The surface covered by this binder lay mostly on loops of a DUF861 domain-containing protein from Acidithiobacillus: one near the start of the chain, the C-terminal tail, and a neighbouring strand. The binder was a 64-residue miniprotein with two helices joined by a loop. All structures and binding effects here were computed, and none was measured in a laboratory.

Target sequence: MTMEYISGAQRATLQSMGLPNDNGFMKDFLGSNDKSTPLTCGFFRMEKGDPLTYKYGFDEMKLVVEGEVIVTDESGQSRKGIPGDIFYFSSGSEITFSSASCATIFYCALREMISSV

Starting binder: NMTRAELEAEYERVYARWAKLYEKLVENYGQGIGPASDPEFMRIYKARMAAVKRFKELRRLLAQ

The two are predicted to dock like this:
């Protein structure tokens, strides 16, 4: 088995998530492509704009690599993420994301990889 | 030719359509993107992106 690798993934063009203000972008880059043990990573970009509320159907870790993000869980706990900060979201979690400026975030999720459009 | 009231009403209609498409997308795929090889996903995604384009136009017209 050989390793898979993508040069410059943090700077790649990401796909619009279709938010009303078009301020959220993401793209899967590598994954196991194994339905029994799915593992997928990619990048999420959040620009300034309306918050994004998302309900997880899978477990996911996020690492902030650039900028700043505000992350609020359903208990009302809110945290500002800056580069180097890690978040873990379990399946069933409802999370709200926003940024006062912008953020680039690496994620690794227990789900099948999705081809970008 | 649209009045401000007509533009605002159109915005509300487009938002309602967008919300239904988004709900369907999340129910079926769990997030804002999905497999490009799935024709049903692509149909919903394209319709949702059309709504996003319309939002951009309406915001521009309302700013005049």
């Amino acid at each position: 088995m050989t390793m898979e690798y993508i040069s410059g993934a943090q700077r790649a063009t990401l796909q619009s998530m279709g938010l009303p203000n078009d301020n959220g972008f993401m793209k899967d880059f590598l994954g196991s492509n194994d339905k029994s043990t799915p593992l997928t990573c990619g990048f999420f970009r959040m620009e300034k704009g309306d918050p994004l509320t998302y309900k997880y159907g899978f477990d996911e870790m996020k690492l902030v690599v650039e900028g700043e993000v505000i992350v609020t869980d359903e208990s009302g706990q809110s945290r500002k993420g800056i580069p180097g900060d890690i978040f873990y979201f379990s399946s069933g979690s409802e999370i709200t994301f926003s940024s006062a400026s912008c953020a680039t975030i690496f994620y690794c999720a227990l789900r099948e990889m999705i081809s970008s459009v | 030719n649209m009045t401000r009231a007509e533009l605002e009403a159109e915005y509300e209609r487009v938002y309602a359509r967008w919300a239904k498409l988004y709900e369907k997308l999340v129910e079926n795929y769990g997030q804002g993107i999905g497999p490009a090889s799935d024709p049903e996903f692509m149909r919903i995604y394209k319709a949702r992106m059309a709504a996003v384009k319309r939002f951009k136009e309406l915001r521009r017209l309302l700013a005049q």

Each candidate added substitutions to the baseline, the best design up to that point. Substitutions always refer to the binder.

## Candidate 1: G30Y, Y45R, R59T

G30, in helix 1, grazed target Y54 and K55. In helix 2, Y45 hydrogen-bonded to target Q15 and S16 and lay against V117, while R59 bonded to the target's P20 backbone. For these substitutions, the model expected binding to fall sharply. No reliable pose emerged, perhaps because two hydrogen-bonding side chains were replaced at once.

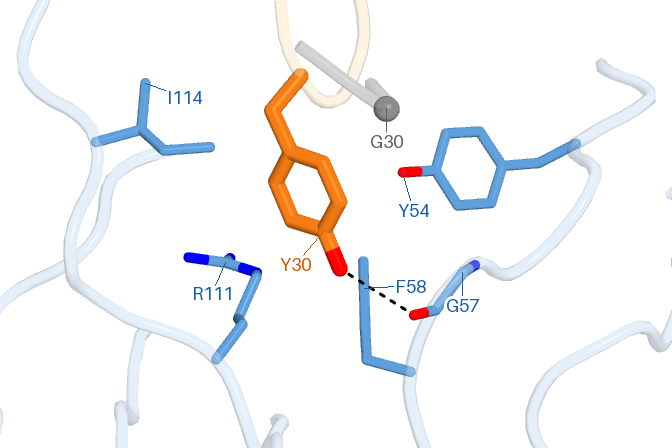
G30Y near target Y54, G57 and F58, with the old side chain gray, the new one orange and target residues blue. Each close-up shows one of several predicted models, with close polar atoms joined by dashes; some don't hold up in repeat predictions, and the text doesn't count them.

## Candidate 2: A36V, F55D

Loop residue A36 brushed the target's tail, and F55 in helix 2 rested on target P20. The pair greatly weakened predicted binding, leaving no dependable pose. Aspartate would be a poor partner for proline's nonpolar ring, though the valine may also have contributed.

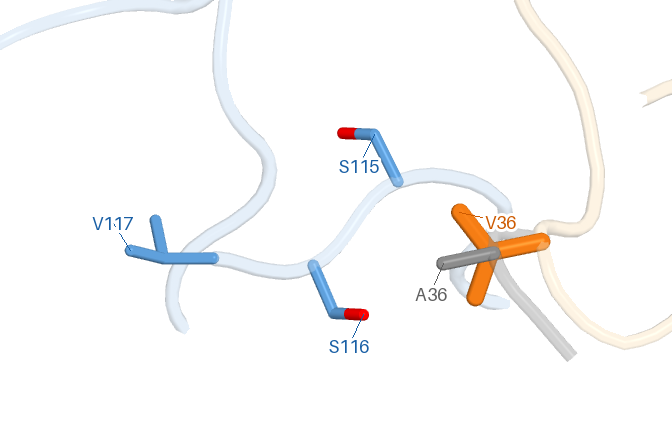
A36V beside target S115, S116 and V117.

## Candidate 3: P35N, R48F

P35, in the loop, lightly touched target I114 and S115. R48, in helix 2, hydrogen-bonded to the backbone of target M17 and G18. As a result of these substitutions, much predicted affinity was lost. The binder could not be placed confidently; removing proline may have loosened its loop, or phenylalanine may have fitted poorly.

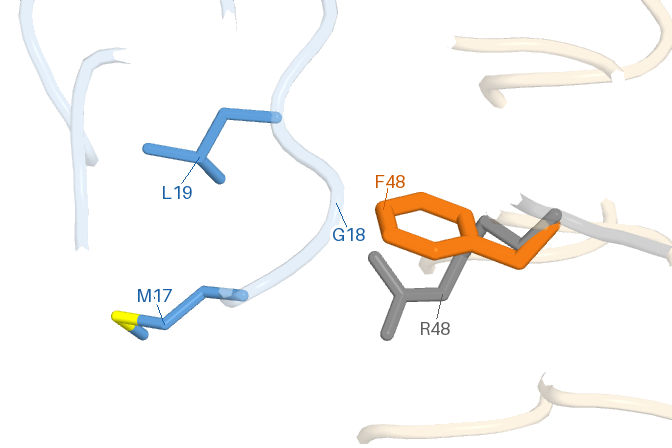
R48F near target M17, G18 and L19, laid onto the earlier pose.

## Candidate 4: P35Q, R48D

The same two positions, facing the target's tail and G18, received glutamine and aspartate. The model expected binding to drop steeply and gave no trustworthy pose. Aspartate cannot donate hydrogen bonds to backbone carbonyls, but the loss of proline was again an alternative explanation.

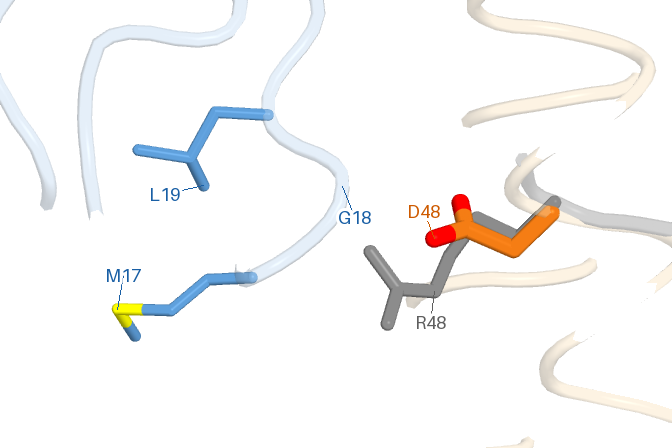
R48D near target M17, G18 and L19, laid onto the earlier pose.

## Candidate 5: Y15F, Y45L

Y15, in helix 1, leaned on target P20, and Y45 bridged target Q15, S16 and V117. These substitutions left predicted binding far weaker, with the pose uncertain. Leucine, like arginine earlier, lacked tyrosine's ring and hydroxyl, suggesting that position 45 used them, although neither substitution was tested alone.

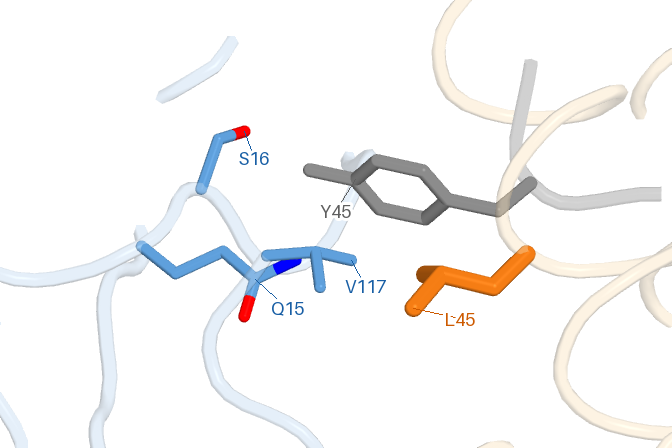
Y45L beside target Q15, S16 and V117.

## Candidate 6: G32S, V52Y

Loop residue G32 skimmed target M17, while V52 in helix 2 sat against target G18 and D22. With this pair, predicted affinity suffered a large loss, and no convincing complex formed. Tyrosine may have been too bulky so near the target backbone, or the loop may have needed glycine's flexibility.

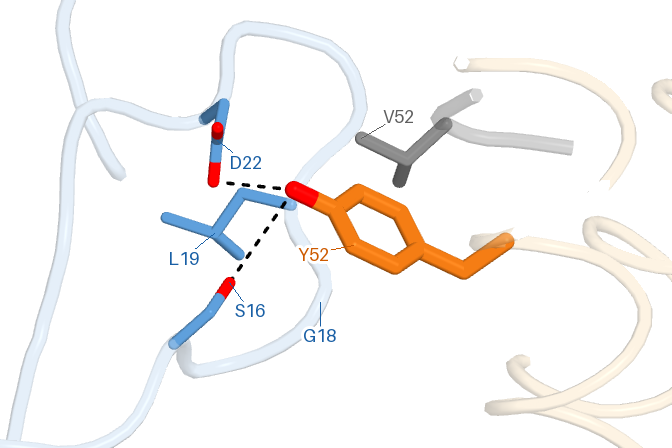
V52Y near target G18, L19 and D22.

## Candidate 7: V26R, F55L

V26, in helix 1, had no lasting target contact, and F55 covered target P20. For this pair, the model expected binding to rise, and it became the baseline. L55 still covered the proline, and R26 made no steady contact. Binder I33 and R59 reached target Q15 and N21, respectively, while binder Y45, R48 and K56 each lost an interaction. These mixed shifts did not clearly explain the gain.

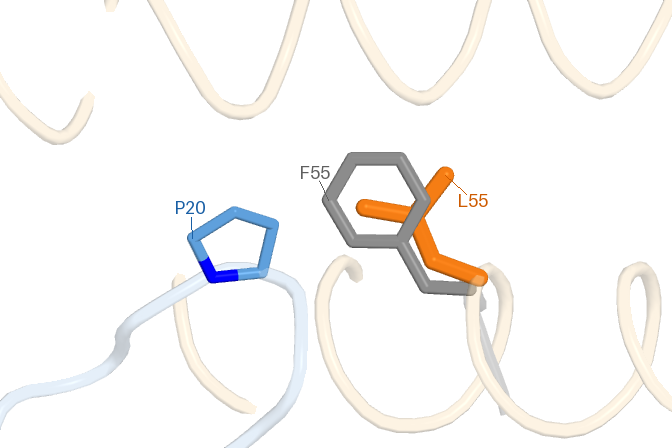
F55L against target P20.

## Candidate 8: G34S, V52I

G34, in the loop, lay just within reach of target Q15 and the tail; V52 met target G18 and D22. The substitutions severely weakened predicted binding, and no pose was reliable. As in candidate 6, enlarging V52 came with losing a glycine, so crowding and loop strain were both plausible.

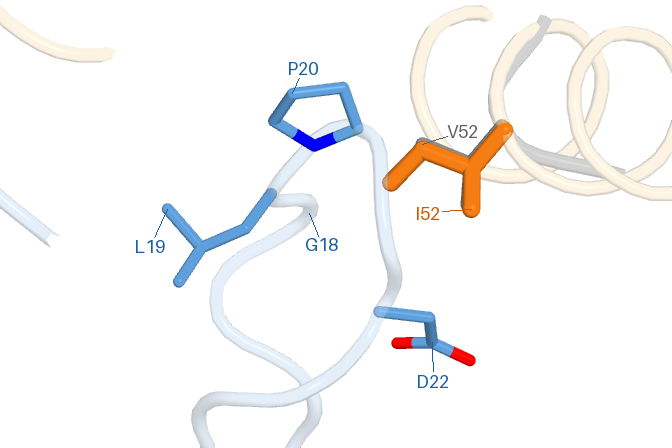
V52I near target G18, P20 and D22, laid onto the earlier pose.

## Candidate 9: Y22F, A36N

Y22, in helix 1, made no steady target contact. A36 now shared a backbone hydrogen bond with target S115 and touched V117. As a result of these substitutions, predicted affinity was gained, and both were carried forward. N36 hydrogen-bonded to target Q15 and lay against S116, although binder M42 left target V117. An amide plausibly suited this polar patch, but F22, still without steady contact, could have helped indirectly.

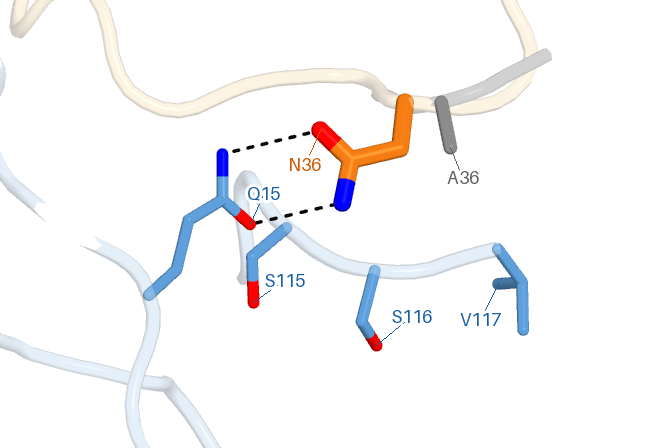
A36N among target Q15, S115, S116 and V117.

## Candidate 10: I33L, L55F

Loop residue I33 bonded through its backbone to target Q15 and nestled against M17 and M26; L55 lay on target P20. The model expected binding to fall, so the baseline stood. F55 kept the proline contact, while L33 touched target Q15 and M26 but lost the hydrogen bond and M17. Those losses may have been the cost in this setting.

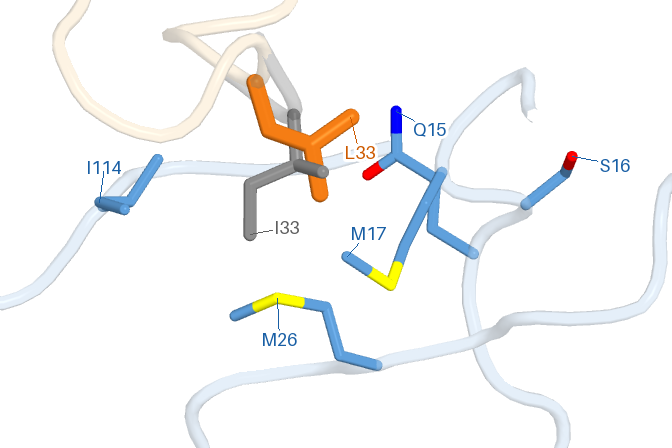
I33L near target Q15, M17 and M26.

## Candidate 11: W18L, L55M

W18, in helix 1, hydrogen-bonded to the target's G18 backbone and covered L19 and P20, the proline that L55 also met. The pair weakened predicted binding greatly. L18 retained only target P20, which M55 scarcely reached. New contacts from binder Y15, F22 and R48 apparently could not make up for the lost indole hydrogen bond and thinner cover over the proline.

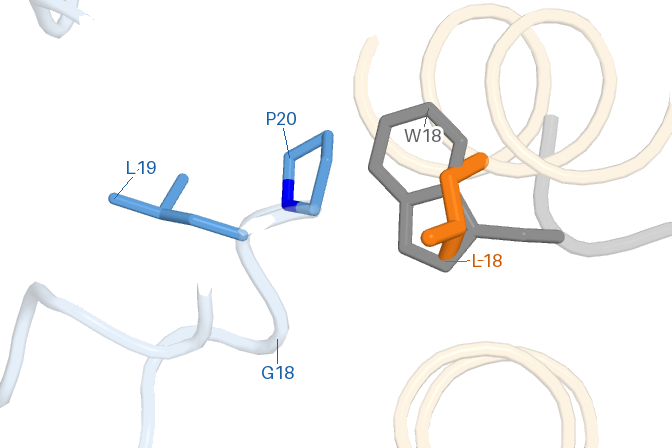
W18L beside target G18, L19 and P20.

## Candidate 12: Q31E, I33K

Q31, ending helix 1, hydrogen-bonded to target Y54 and touched F58, while I33 lay against target M17 and M26. With these substitutions, much of the predicted affinity was lost, along with any dependable pose. Placing charges against aromatic and methionine side chains was probably unfavorable.

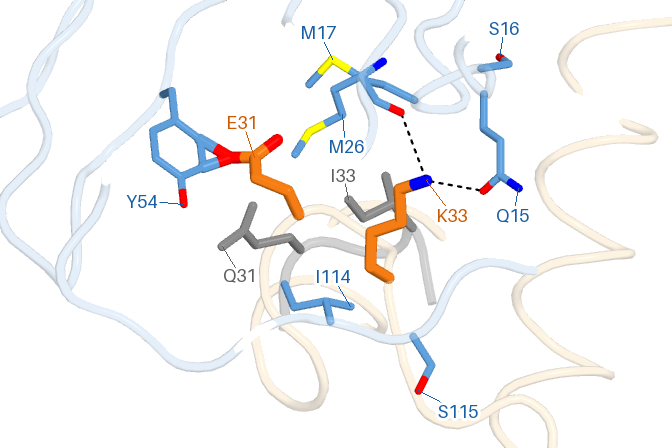
I33K and Q31E near target M17, M26 and Y54.

## Candidate 13: I33M, S37K

I33 contacted target Q15, M17 and M26, and S37, also in the loop, grazed target V117. For this pair, the model expected binding to fall a long way. M33 met target I114 instead, K37 found no steady partner, and binder N36 and Y45 lost interactions with target Q15. The loop seemed to have lost its fit around that glutamine.

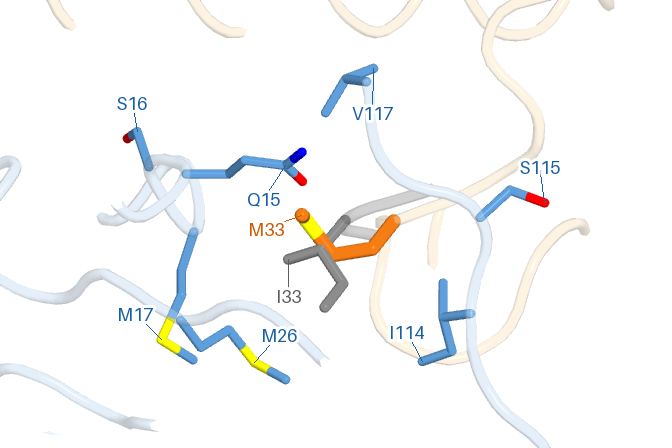
I33M among target Q15, M17, M26 and I114.

## Candidate 14: W18I, P35W

W18 held the target's G18 to P20 stretch, and P35 just reached target I114. The substitutions made predicted binding much weaker, with no credible pose. Both had unfavorable precedents: isoleucine, like leucine, could not supply the indole hydrogen bond, and the loop again lost its proline.

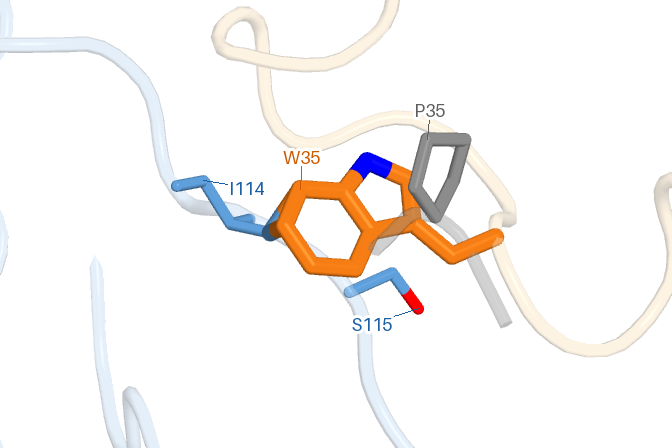
P35W beside target I114 and S115.

## Candidate 15: I33L, R48V, L55F

I33 lay against target M17 and M26, R48 bonded to the target's M17 backbone and touched G18, and L55 covered target P20. As a result of the three substitutions, predicted affinity rose, making this the baseline. L33 and F55 made the same contacts as in candidate 10, and V48 rested on target G18. Binder F22 replaced W18 against target L19, and binder N36 left target S116.

Only R48V separated this design from candidate 10, so it accounted for the turnaround in this background. The arginine's hydrogen bond was dispensable, and a compact nonpolar group may have fitted the target's glycine better than arginine, phenylalanine or aspartate.

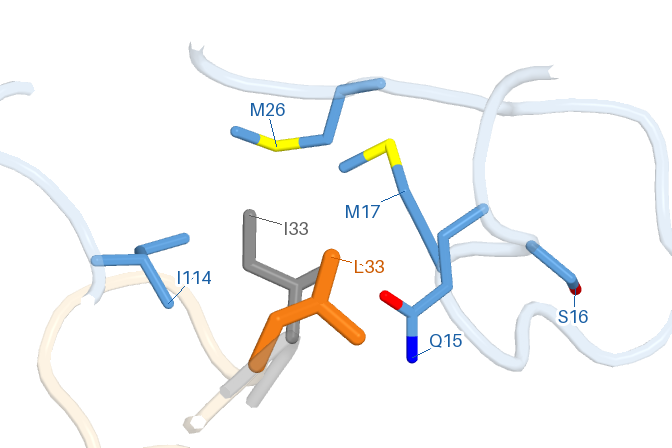
I33L near target Q15, M17 and M26.

## Candidate 16: E27D, N28Y

Neither E27 nor N28, both in helix 1, had a steady target contact. The model expected binding to rise, and both substitutions were kept. The new side chains made no steady contact either, but the pose shifted. Binder F22 reached target L52, and binder Y29 lay against target M17 and bonded to its backbone, while binder Q31 lost several interactions. The benefit was presumably indirect.

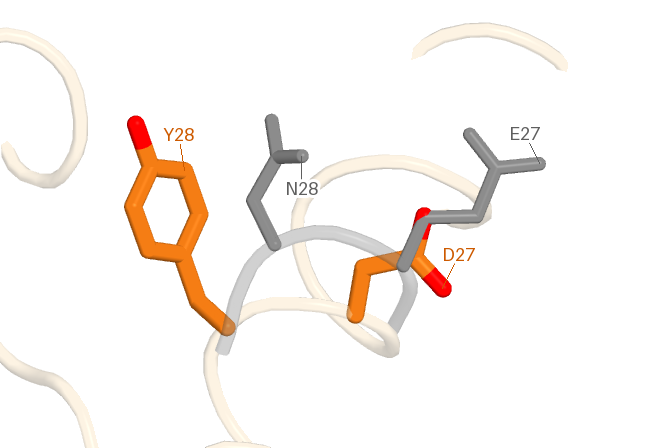
E27D and N28Y, with the old binder laid onto the new pose and no target residue close enough to draw.

## What the predictions favored

Candidate 16 was the best overall, with a confidently modelled interface and far stronger predicted binding than the start. It carried Y22F, V26R, E27D, N28Y, I33L, A36N and R48V, with F55 restored.

Final binder: NMTRAELEAEYERVYARWAKLFEKLRDYYGQGLGPNSDPEFMRIYKAVMAAVKRFKELRRLLAQ

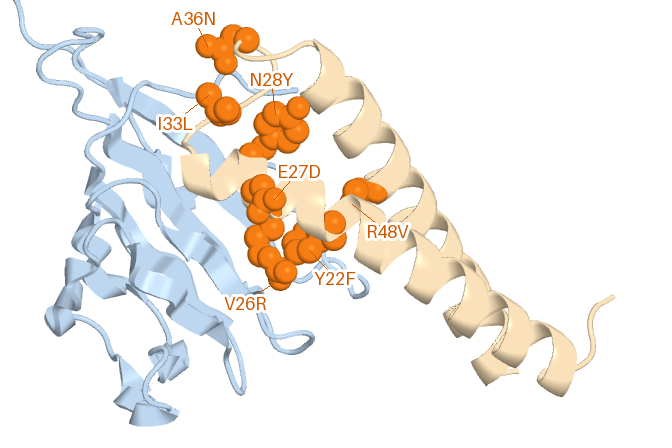
The final complex, with the target pale blue, the binder pale orange and side chains that differ from the start as orange spheres.

The predictions favored nonpolar cover over the target's G18 to P20 loop, from binder W18, F22 and phenylalanine or leucine at 55, with compact valines at 48 and 52 facing target G18. Hydrogen bonds ran from binder W18, Y29, Y45 and R59 to that loop's backbone, and binder K56 formed a salt bridge with target D22. Binder Y29 and G30 engaged target Y54 and G57, while binder P35, N36, M42 and Y45 held the tail, with the asparagine bonding to target S115.

The designs that fared poorly suggested avoiding charge at binder positions 33 and 55, methionine at either, extra bulk at 52, and replacement of W18, Y45, P35 or the loop glycines. Because those substitutions always came in combinations, each caution remained an inference.